# An antibody Fv against a Cupriavidus YciI family protein

The target is a YciI family protein from Cupriavidus: MLCIVFCCDREGSTELRKELQAVHRSYLSDWTDRICFSGPQQDQLGNAFVGSVFILNVVDYQQAVDFIQNEPYNAAGVFASVTIRRLSKGRFNPDLFDTVK

The starting Fv, with heavy chain (HC) and light chain (LC) each numbered sequentially: VH: QVHLQQSGAELLRPGTSVKMSCKASGYTFKLYTIGWTKQRPGHGLEWIGDILPLVDYINYNEKFKGKATLTADKSSSTAYMQFSSLTSEDSAIYYCARTLLTEDGFTGMDYWGQGTSVTVSS VL: DIILTQDELSNPVTSGESVSISCRSSKSFLHSNGNYFFNWFLQRPGQSPQLLIYLASNRASGVSDRFSGSGSGTDFTLEISRVKAEDVGVYYCQQKYDGVITFGGGTKLEIK

The two are predicted to dock like this:
């Protein structure tokens, strides 16, 4: 089952996000076989991080809930909002990922 | 400056339980995972599990699920491990250790406690 | 589960010589970020383990440059140059993958 977890940062969370970045990356490494894609969201100019996106391959919707409940940014109050949606398979072209500058 | 002080040696009877402690100082306790390792005499190191105090995120070695219970008290900067249903196979030295936090994640164990000796008499 | 296998050293080592300690995994544990979460420890007699190498090749703080780690895939090596008496002990490899940690069985280093 694919789930997107779409997270938007609380205003003023920049320093907390920086403090927790390594802890967050460590949490994600425990999910290595279940994260299809993840990345920080940026503002339009790419100057600041404003959220996080995760696309998970999980056994059920509850596993996506469990993922974000234990996720360090979320647990520390970095995110103002979290949205979880189930996805079906669509287009996926991994060769394009490597061309991102 | 980073220091992990473990609780003293335990002599216990089979079928009882034990709770040992690991008091941390010299760093921000809640941000670093604490791991627990077993070493029986003449044996190697065996990972039991770890806990991230920030969110009480725990990973267990499957072998120790239901046997070990990991907890942390952020207010006292102390991690705990409880073992239940003790047998002679539980006689060992138990180490706590802080994991090394890199920009790629937690790896290794850069500071170790002195160990807690547990003896289960038959 | 990932099994780490360490070979025994066949003979005590002469002080001042170099030694290689190997560790092999039952399968690859390469993370999507390109890292092996692979570490080396030394446990000296009567002491707690000491981290030597993390992420396969990085020396921990305060560790002598006589120690170097290398490897990829399933084969990893710790090199110790100019072996000293203080290097006596048991060397353990360790890996972490998907939240699970395993250790190798250890390699004892003795000096004659």
């Amino acid at each position: 089952m694919l789930c997107i977890v779409f997270c938007c940062d609380r205003e003023g969370s920049t320093e907390l996000r920086k403090e927790l970045q390594a802890v967050h990356r460590s949490y994600l490494s425990d999910w290595t076989d279940r994260i299809c894609f993840s990345g920080p969201q940026q503002d339009q100019l790419g100057n600041a991080f404003v959220g996080s996106v995760f696309i998970l391959n999980v056994v059920d919707y509850q596993q996506a809930v469990d993922f974000i409940q234990n996720e360090p940014y979320n647990a520390a109050g970095v995110f103002a909002s979290v949205t979880i949606r189930r996805l079906s398979k669509g287009r996926f072209n991994p060769d394009l990922f490597d061309t991102v500058k | 400056q980073v220091h992990l002080q473990q609780s003293g040696a335990e002599l216990l009877r089979p079928g009882t339980s034990v709770k040992m402690s690991c008091k941390a100082s010299g760093y921000t306790f809640k941000l670093y995972t604490i791991g627990w390792t077993k070493q029986r005499p003449g044996h190697g190191l065996e990972w039991i599990g770890d806990i991230l105090p920030l969110v009480d995120y725990i990973n267990y070695n499957e072998k120790f699920k239901g046997k070990a219970t990991l907890t942390a008290d952020k207010s006292s900067s102390t991690a705990y491990m409880q073992f239940s249903s003790l047998t002679s196979e539980d006689s060992a030295i138990y180490y706590c250790a802080r994991t090394l936090l890199t920009e790629d994640g937690f790896t290794g164990m850069d500071y170790w406690g002195q160990g807690t000796s547990v003896t289960v008499s038959s | 589960d990932i099994i780490l296998t360490q070979d025994e050293l066949s003979n005590p080592v002469t002080s001042g010589e170099s030694v290689s300690i190997s560790c092999r995994s039952s399968k690859s544990f390469l993370h999507s970020n390109g890292n092996y979460f692979f570490n080396w420890f030394l446990q000296r007699p009567g002491q707690s383990p000491q981290l030597l190498i993390y992420l396969a090749s990085n020396r921990a703080s305060g560790v002598s440059d006589r120690f170097s780690g290398s490897g990829s895939g399933t084969d990893f090596t710790l090199e110790i140059s100019r072996v000293k008496a203080e290097d006596v002990g048991v060397y353990y490899c360790q890996q972490k993958y998907d939240g699970v940690i395993t250790f190798g069985g250890g390699t004892k280093l003795e000096i004659k």

All structures and binding effects described here are predicted by computation rather than measured in a laboratory.

## CDR-H3, CDR-L3 and the edge of CDR-H2

The first variant combines HC Asp104Asn with LC Gly99Glu. HC Asp104, in CDR-H3, grazes target Arg25, while LC Gly99, in CDR-L3, lies at the margin of target Asp30. The result is a large predicted loss, with no reliable binding geometry. Both changes look electrostatically unfavorable: one removes a negative charge near an arginine, and the other adds one near an aspartate.

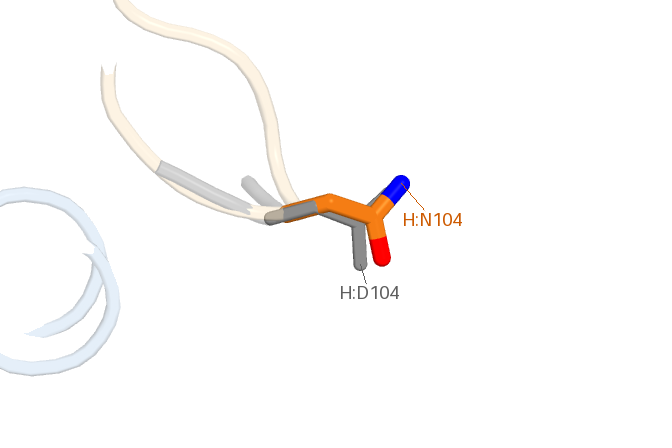
HC Asp104Asn on the earlier pose, with the old side chain gray and the new one orange; target residues, blue in close-ups, are too distant to appear. Throughout, dashed lines are the polar contacts of just the one model drawn; the discussion ignores those that don't recur across predictions.

The starting Fv remains the working design and next receives HC Leu54Ile and HC Asp104Phe. HC Leu54, in CDR-H2, brushes target Leu20 and Pro72, and HC Asp104 is again near Arg25. This pair is predicted to be deleterious. The model cannot place the variant with certainty, though the missing charge near Arg25 is once more a possible cause.

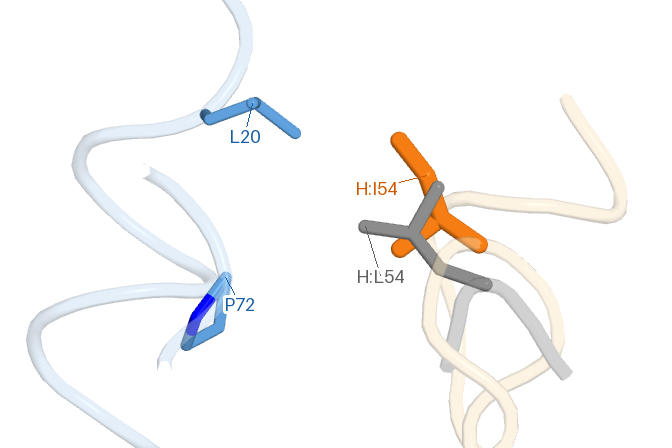
HC Leu54Ile beside target Leu20 and Pro72.

HC Phe106Asn and LC Asp98Ile follow. HC Phe106 rests on target Val23 and Ser26, with a backbone hydrogen bond to the serine. LC Asp98 forms a salt bridge with target Arg34 but also sits close to the like-charged Asp33. The variant brings a predicted gain and becomes the working design.

HC Asn106 keeps the backbone bond and adds a side-chain bond to Ser26, while LC Ile98 lies against Asp33. Nearby, LC Ser32 replaces LC His31 as the hydrogen-bond partner of target Thr32, and the LC Gly99 backbone bonds to Asp30. Relief of charge repulsion may outweigh the lost salt bridge, although the added bonds could also account for the gain.

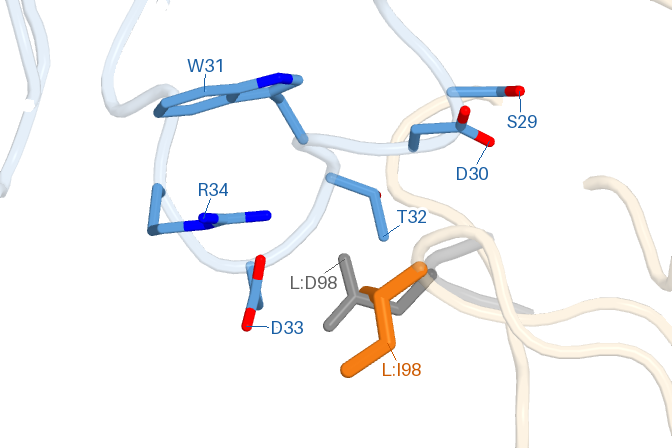
LC Asp98Ile beside target Thr32, Asp33 and Arg34.

## Around target Asp30

The next variant carries HC Leu54Pro and LC Lys96Gln. HC Leu54 now leans on target Leu20, and LC Lys96 makes a salt bridge with target Asp30. A large loss is predicted, and no dependable complex emerges. Glutamine cannot supply the charge that complements Asp30, and proline may distort CDR-H2.

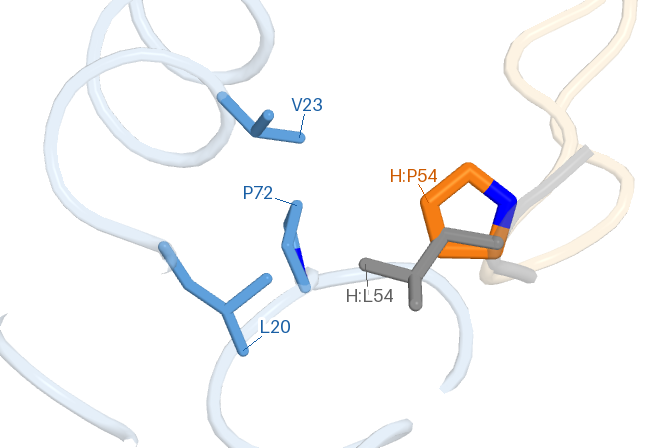
HC Leu54Pro near target Leu20, Val23 and Pro72.

HC Tyr57Val and LC Gly99Pro alter two other partners of Asp30. HC Tyr57 lies against target Tyr27, Asp30 and Asn70 and hydrogen-bonds to the aspartate, as does the LC Gly99 backbone. The combination is predicted to be strongly deleterious, leaving the binding mode unresolved. Valine lacks tyrosine's reach and hydroxyl, and proline has no backbone NH to donate, so both bonds are probably forfeited.

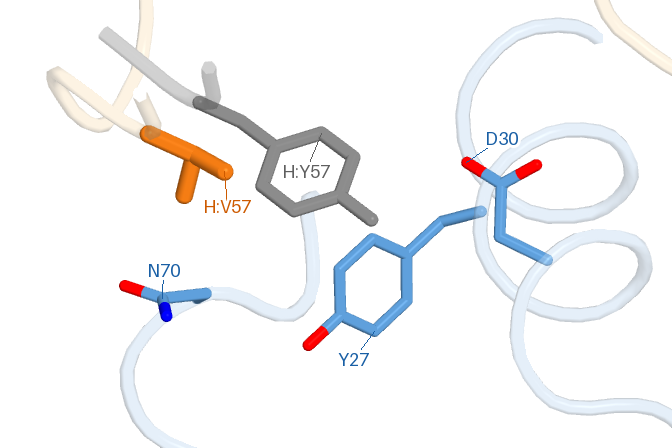
HC Tyr57Val beside target Tyr27, Asp30 and Asn70.

## CDR-H3 and the helix from Ala22 to Ser26

HC Leu101Trp is paired with LC His31Leu. HC Leu101 covers target Ala22 and Val23, and LC His31, in CDR-L1, touches target Ser29. Together the changes are predicted to be beneficial, and both enter the working design.

HC Trp101 bonds to Ser26 through its backbone, while HC Asn106 gives up its hold on that residue. HC Leu100 takes over Ala22 and Val23, and HC Val55 reaches target Asn70. LC Leu31 makes no lasting contact. The benefit may therefore come from a reseating of CDR-H3 more than from direct contact by either new side chain.

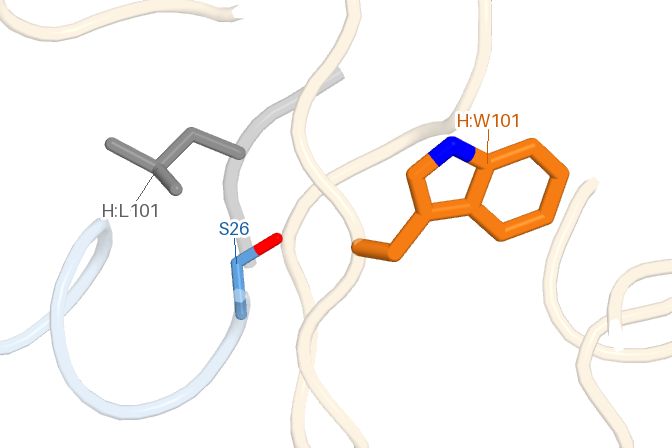
HC Leu101Trp near target Ser26, with the old binder laid onto the new pose.

HC Leu100Phe and HC Trp101Gln then change the leucine that spans target Ala22, Val23 and Ser26 and the tryptophan bonded to Ser26. This gives a predicted loss. HC Phe100 finds no stable contact, and HC Gln101 settles on Ala22. The backbones of HC Glu103 and HC Asn106 bond to Arg25 and Ser26 again, but a salt bridge from HC Asp104 to Arg25 disappears. The loop appears to slip back toward its earlier arrangement.

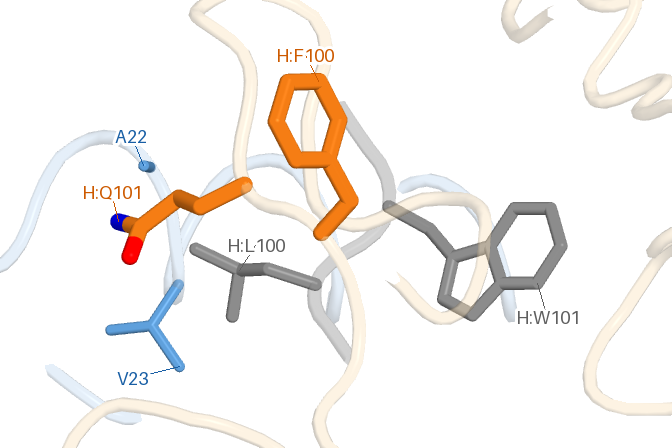
HC Trp101Gln and HC Leu100Phe near target Ala22 and Val23, with the old binder laid onto the new pose.

Another variant joins HC Trp101Leu to HC Asn106Met, replacing the tryptophan at target Ser26 and an asparagine that now only skims Ala22. It is predicted to be deleterious. HC Leu101 contacts Ala22, and HC Met106 lies on Val23 and Ser26 with a backbone bond to the latter, but HC Leu100 loses all three partners. This suggests that the tryptophan helps hold its neighbor against the helix.

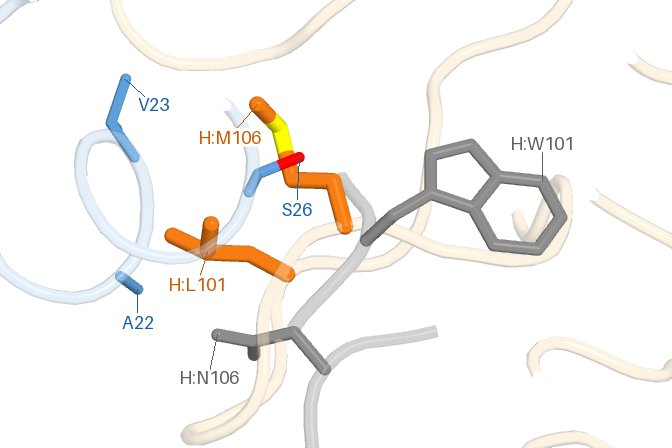
HC Trp101Leu and HC Asn106Met near target Ala22, Val23 and Ser26, with the old binder laid onto the new pose.

## CDR-H3 and the Thr32 to Arg34 loop

HC Glu103Thr changes a residue with no persistent target contact, and LC Ile98Val shortens a side chain resting on target Thr32 and Asp33. The pair is predicted to be neutral, so the working design stands. HC Thr103 also stays clear of the target, LC Val98 retains Asp33, and HC Thr102 picks up Ser26. A smaller uncharged side chain seems adequate at LC position 98.

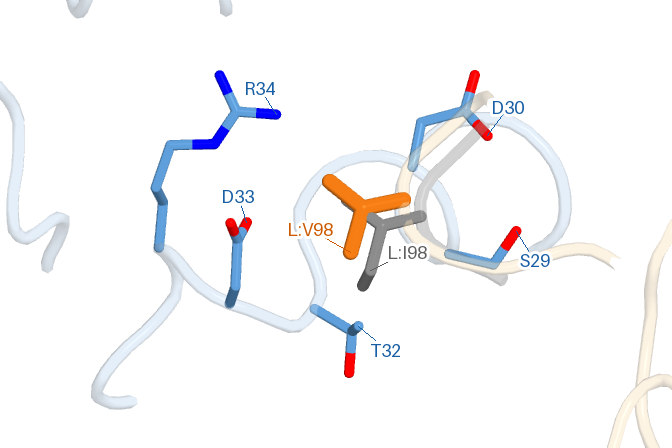
LC Ile98Val beside target Thr32, Asp33 and Arg34.

HC Trp101Leu and LC Ile98Asp restore two starting residues, removing the tryptophan bonded to target Ser26 and the isoleucine on Thr32 and Asp33. The predicted loss is large. HC Leu101 reclaims Ala22 and Val23 from HC Leu100, and HC Leu31 leaves target Glu19. LC Asp98 again approaches Asp33, this time without a bridge to Arg34. That repulsion may explain why this variant fares worse than the previous one carrying HC Leu101.

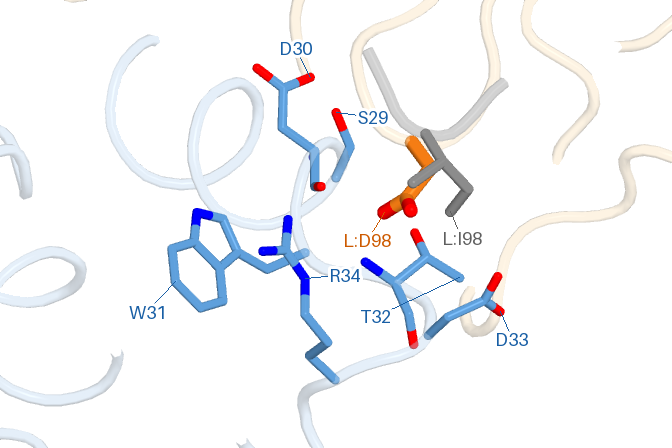
LC Ile98Asp beside target Thr32, Asp33 and Arg34.

## CDR-H2 and the neighboring loops

HC Leu52Phe enlarges a CDR-H2 residue seated on target Val23, and HC Glu103Phe replaces the glutamate that has no regular partner. The variant is predicted to be strongly deleterious. HC Phe52 contacts Ser26 and Tyr27 instead, HC Tyr57 loses its grip on Asp30, and HC Leu100 leaves Ser26. HC Phe103 remains unengaged. Crowding by the ring at position 52 is a plausible cause, though the changes are not tested separately.

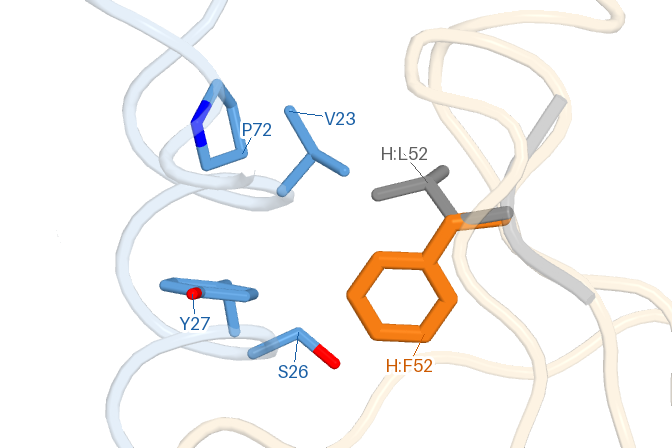
HC Leu52Phe among target Val23, Ser26, Tyr27 and Pro72.

Next come HC Thr33Ser, at a CDR-H1 position with no sustained target contact, and HC Val55Asn, at a residue touching target Asn70 and Ala75. A gain is predicted, and both changes are carried forward. HC Asn55 keeps Ala75 and hydrogen-bonds to the backbone of Asn70, which a valine side chain cannot do. That bond is the likeliest explanation, but HC Ser33, still out of contact, could help indirectly.

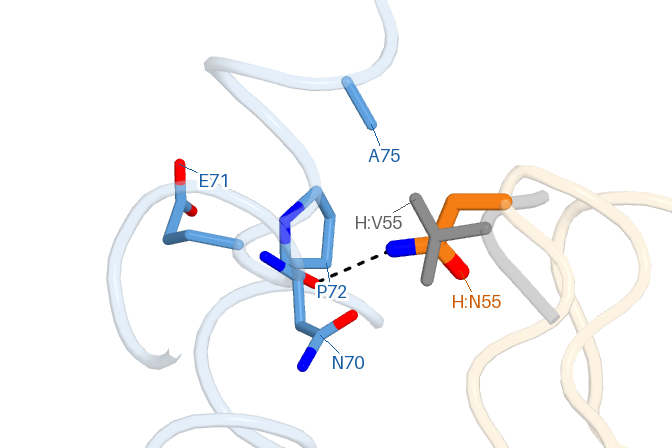
HC Val55Asn beside target Asn70, Glu71, Pro72 and Ala75.

HC Tyr57Pro is combined with HC Leu100Phe. The tyrosine meets target Tyr27 and Asn70 and bonds to Asp30, while the leucine covers Ala22, Val23 and Ser26. The outcome is a large predicted loss, without a trustworthy model of the complex. Proline offers neither an aromatic surface nor a hydroxyl, and phenylalanine may again fit poorly against the helix.

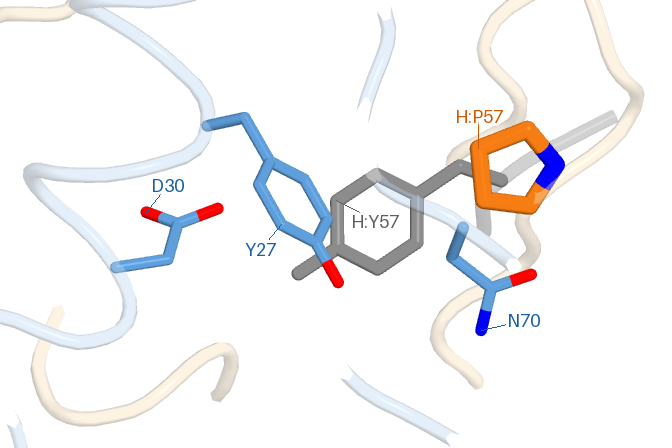
HC Tyr57Pro beside target Tyr27, Asp30 and Asn70.

HC Leu54Ile and HC Asn55Pro replace the leucine now on target Pro72 and the asparagine that bonds to Asn70 and touches Ala75. They are predicted to be deleterious. HC Ile54 shifts to Ala75, and HC Pro55 contacts Asn70 and Ala75 without the hydrogen bond. Nonpolar contact apparently fails to make up for the lost bond and Pro72 contact.

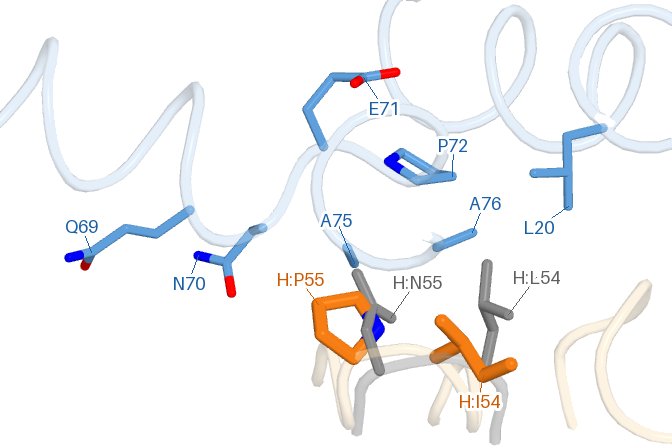
HC Asn55Pro and HC Leu54Ile near target Leu20, Asn70, Pro72 and Ala75.

## CDR-H3 and CDR-L1

HC Leu100Asn makes the residue over target Ala22, Val23 and Ser26 polar, while LC Phe37Tyr adds a hydroxyl to the ring on target Ser29. The variant shows a predicted loss. LC Tyr37 preserves its contact, but HC Asn100 only skims its three partners, so reduced hydrophobic cover is the probable cause.

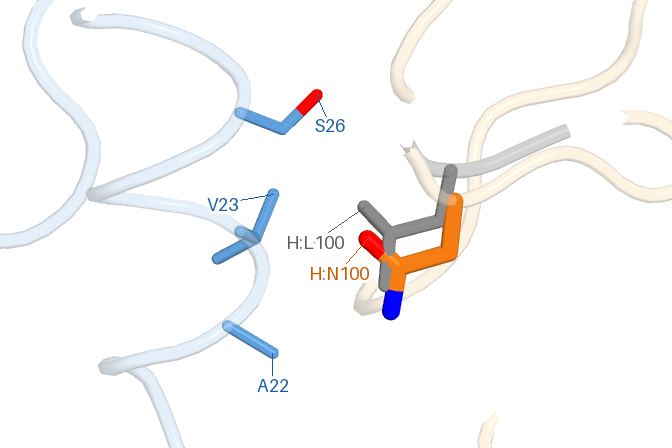
HC Leu100Asn near target Ala22, Val23 and Ser26.

## The interface as a whole

The best design carries HC Thr33Ser, Val55Asn, Leu101Trp and Phe106Asn, with LC His31Leu and Asp98Ile. It shows a large predicted gain over the start, and its interface is modelled with confidence.

Its sequence is: VH: QVHLQQSGAELLRPGTSVKMSCKASGYTFKLYSIGWTKQRPGHGLEWIGDILPLNDYINYNEKFKGKATLTADKSSSTAYMQFSSLTSEDSAIYYCARTLWTEDGNTGMDYWGQGTSVTVSS VL: DIILTQDELSNPVTSGESVSISCRSSKSFLLSNGNYFFNWFLQRPGQSPQLLIYLASNRASGVSDRFSGSGSGTDFTLEISRVKAEDVGVYYCQQKYIGVITFGGGTKLEIK

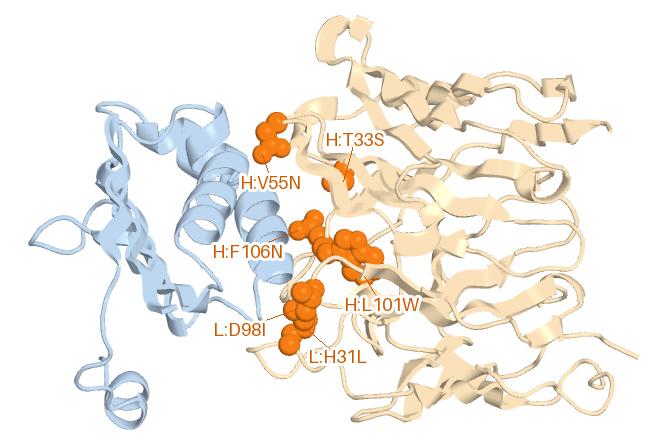
The final complex, with the target pale blue, the binder pale orange and side chains that differ from the start as orange spheres.

The predictions favor aliphatic cover of the target helix: HC Leu31 on Glu19, HC Leu52 on Val23, and HC Leu100 across Ala22, Val23 and Ser26. HC Trp101 appears to support this arrangement while bonding to Ser26 through its backbone. At one edge, HC Leu54 meets Pro72 and HC Asn55 bonds to the Asn70 backbone. At the other, LC Phe37 covers Ser29.

The charged sites appear to want matching partners. Target Asp30 is held by LC Lys96 and by hydrogen bonds from HC Tyr57, HC Asn59 and the LC Gly99 backbone, and Arg25 pairs with HC Asp104. Beside Asp33, an uncharged isoleucine or valine at LC position 98 is favored.

Because every variant carries two changes, individual effects remain inferences. With that caveat, the predictions argue against acidic residues at LC positions 98 and 99, loss of charge at LC 96 or HC 104, phenylalanine at HC 52 or 100, a polar residue at HC 100, and proline in the contacting parts of CDR-H2 and CDR-L3.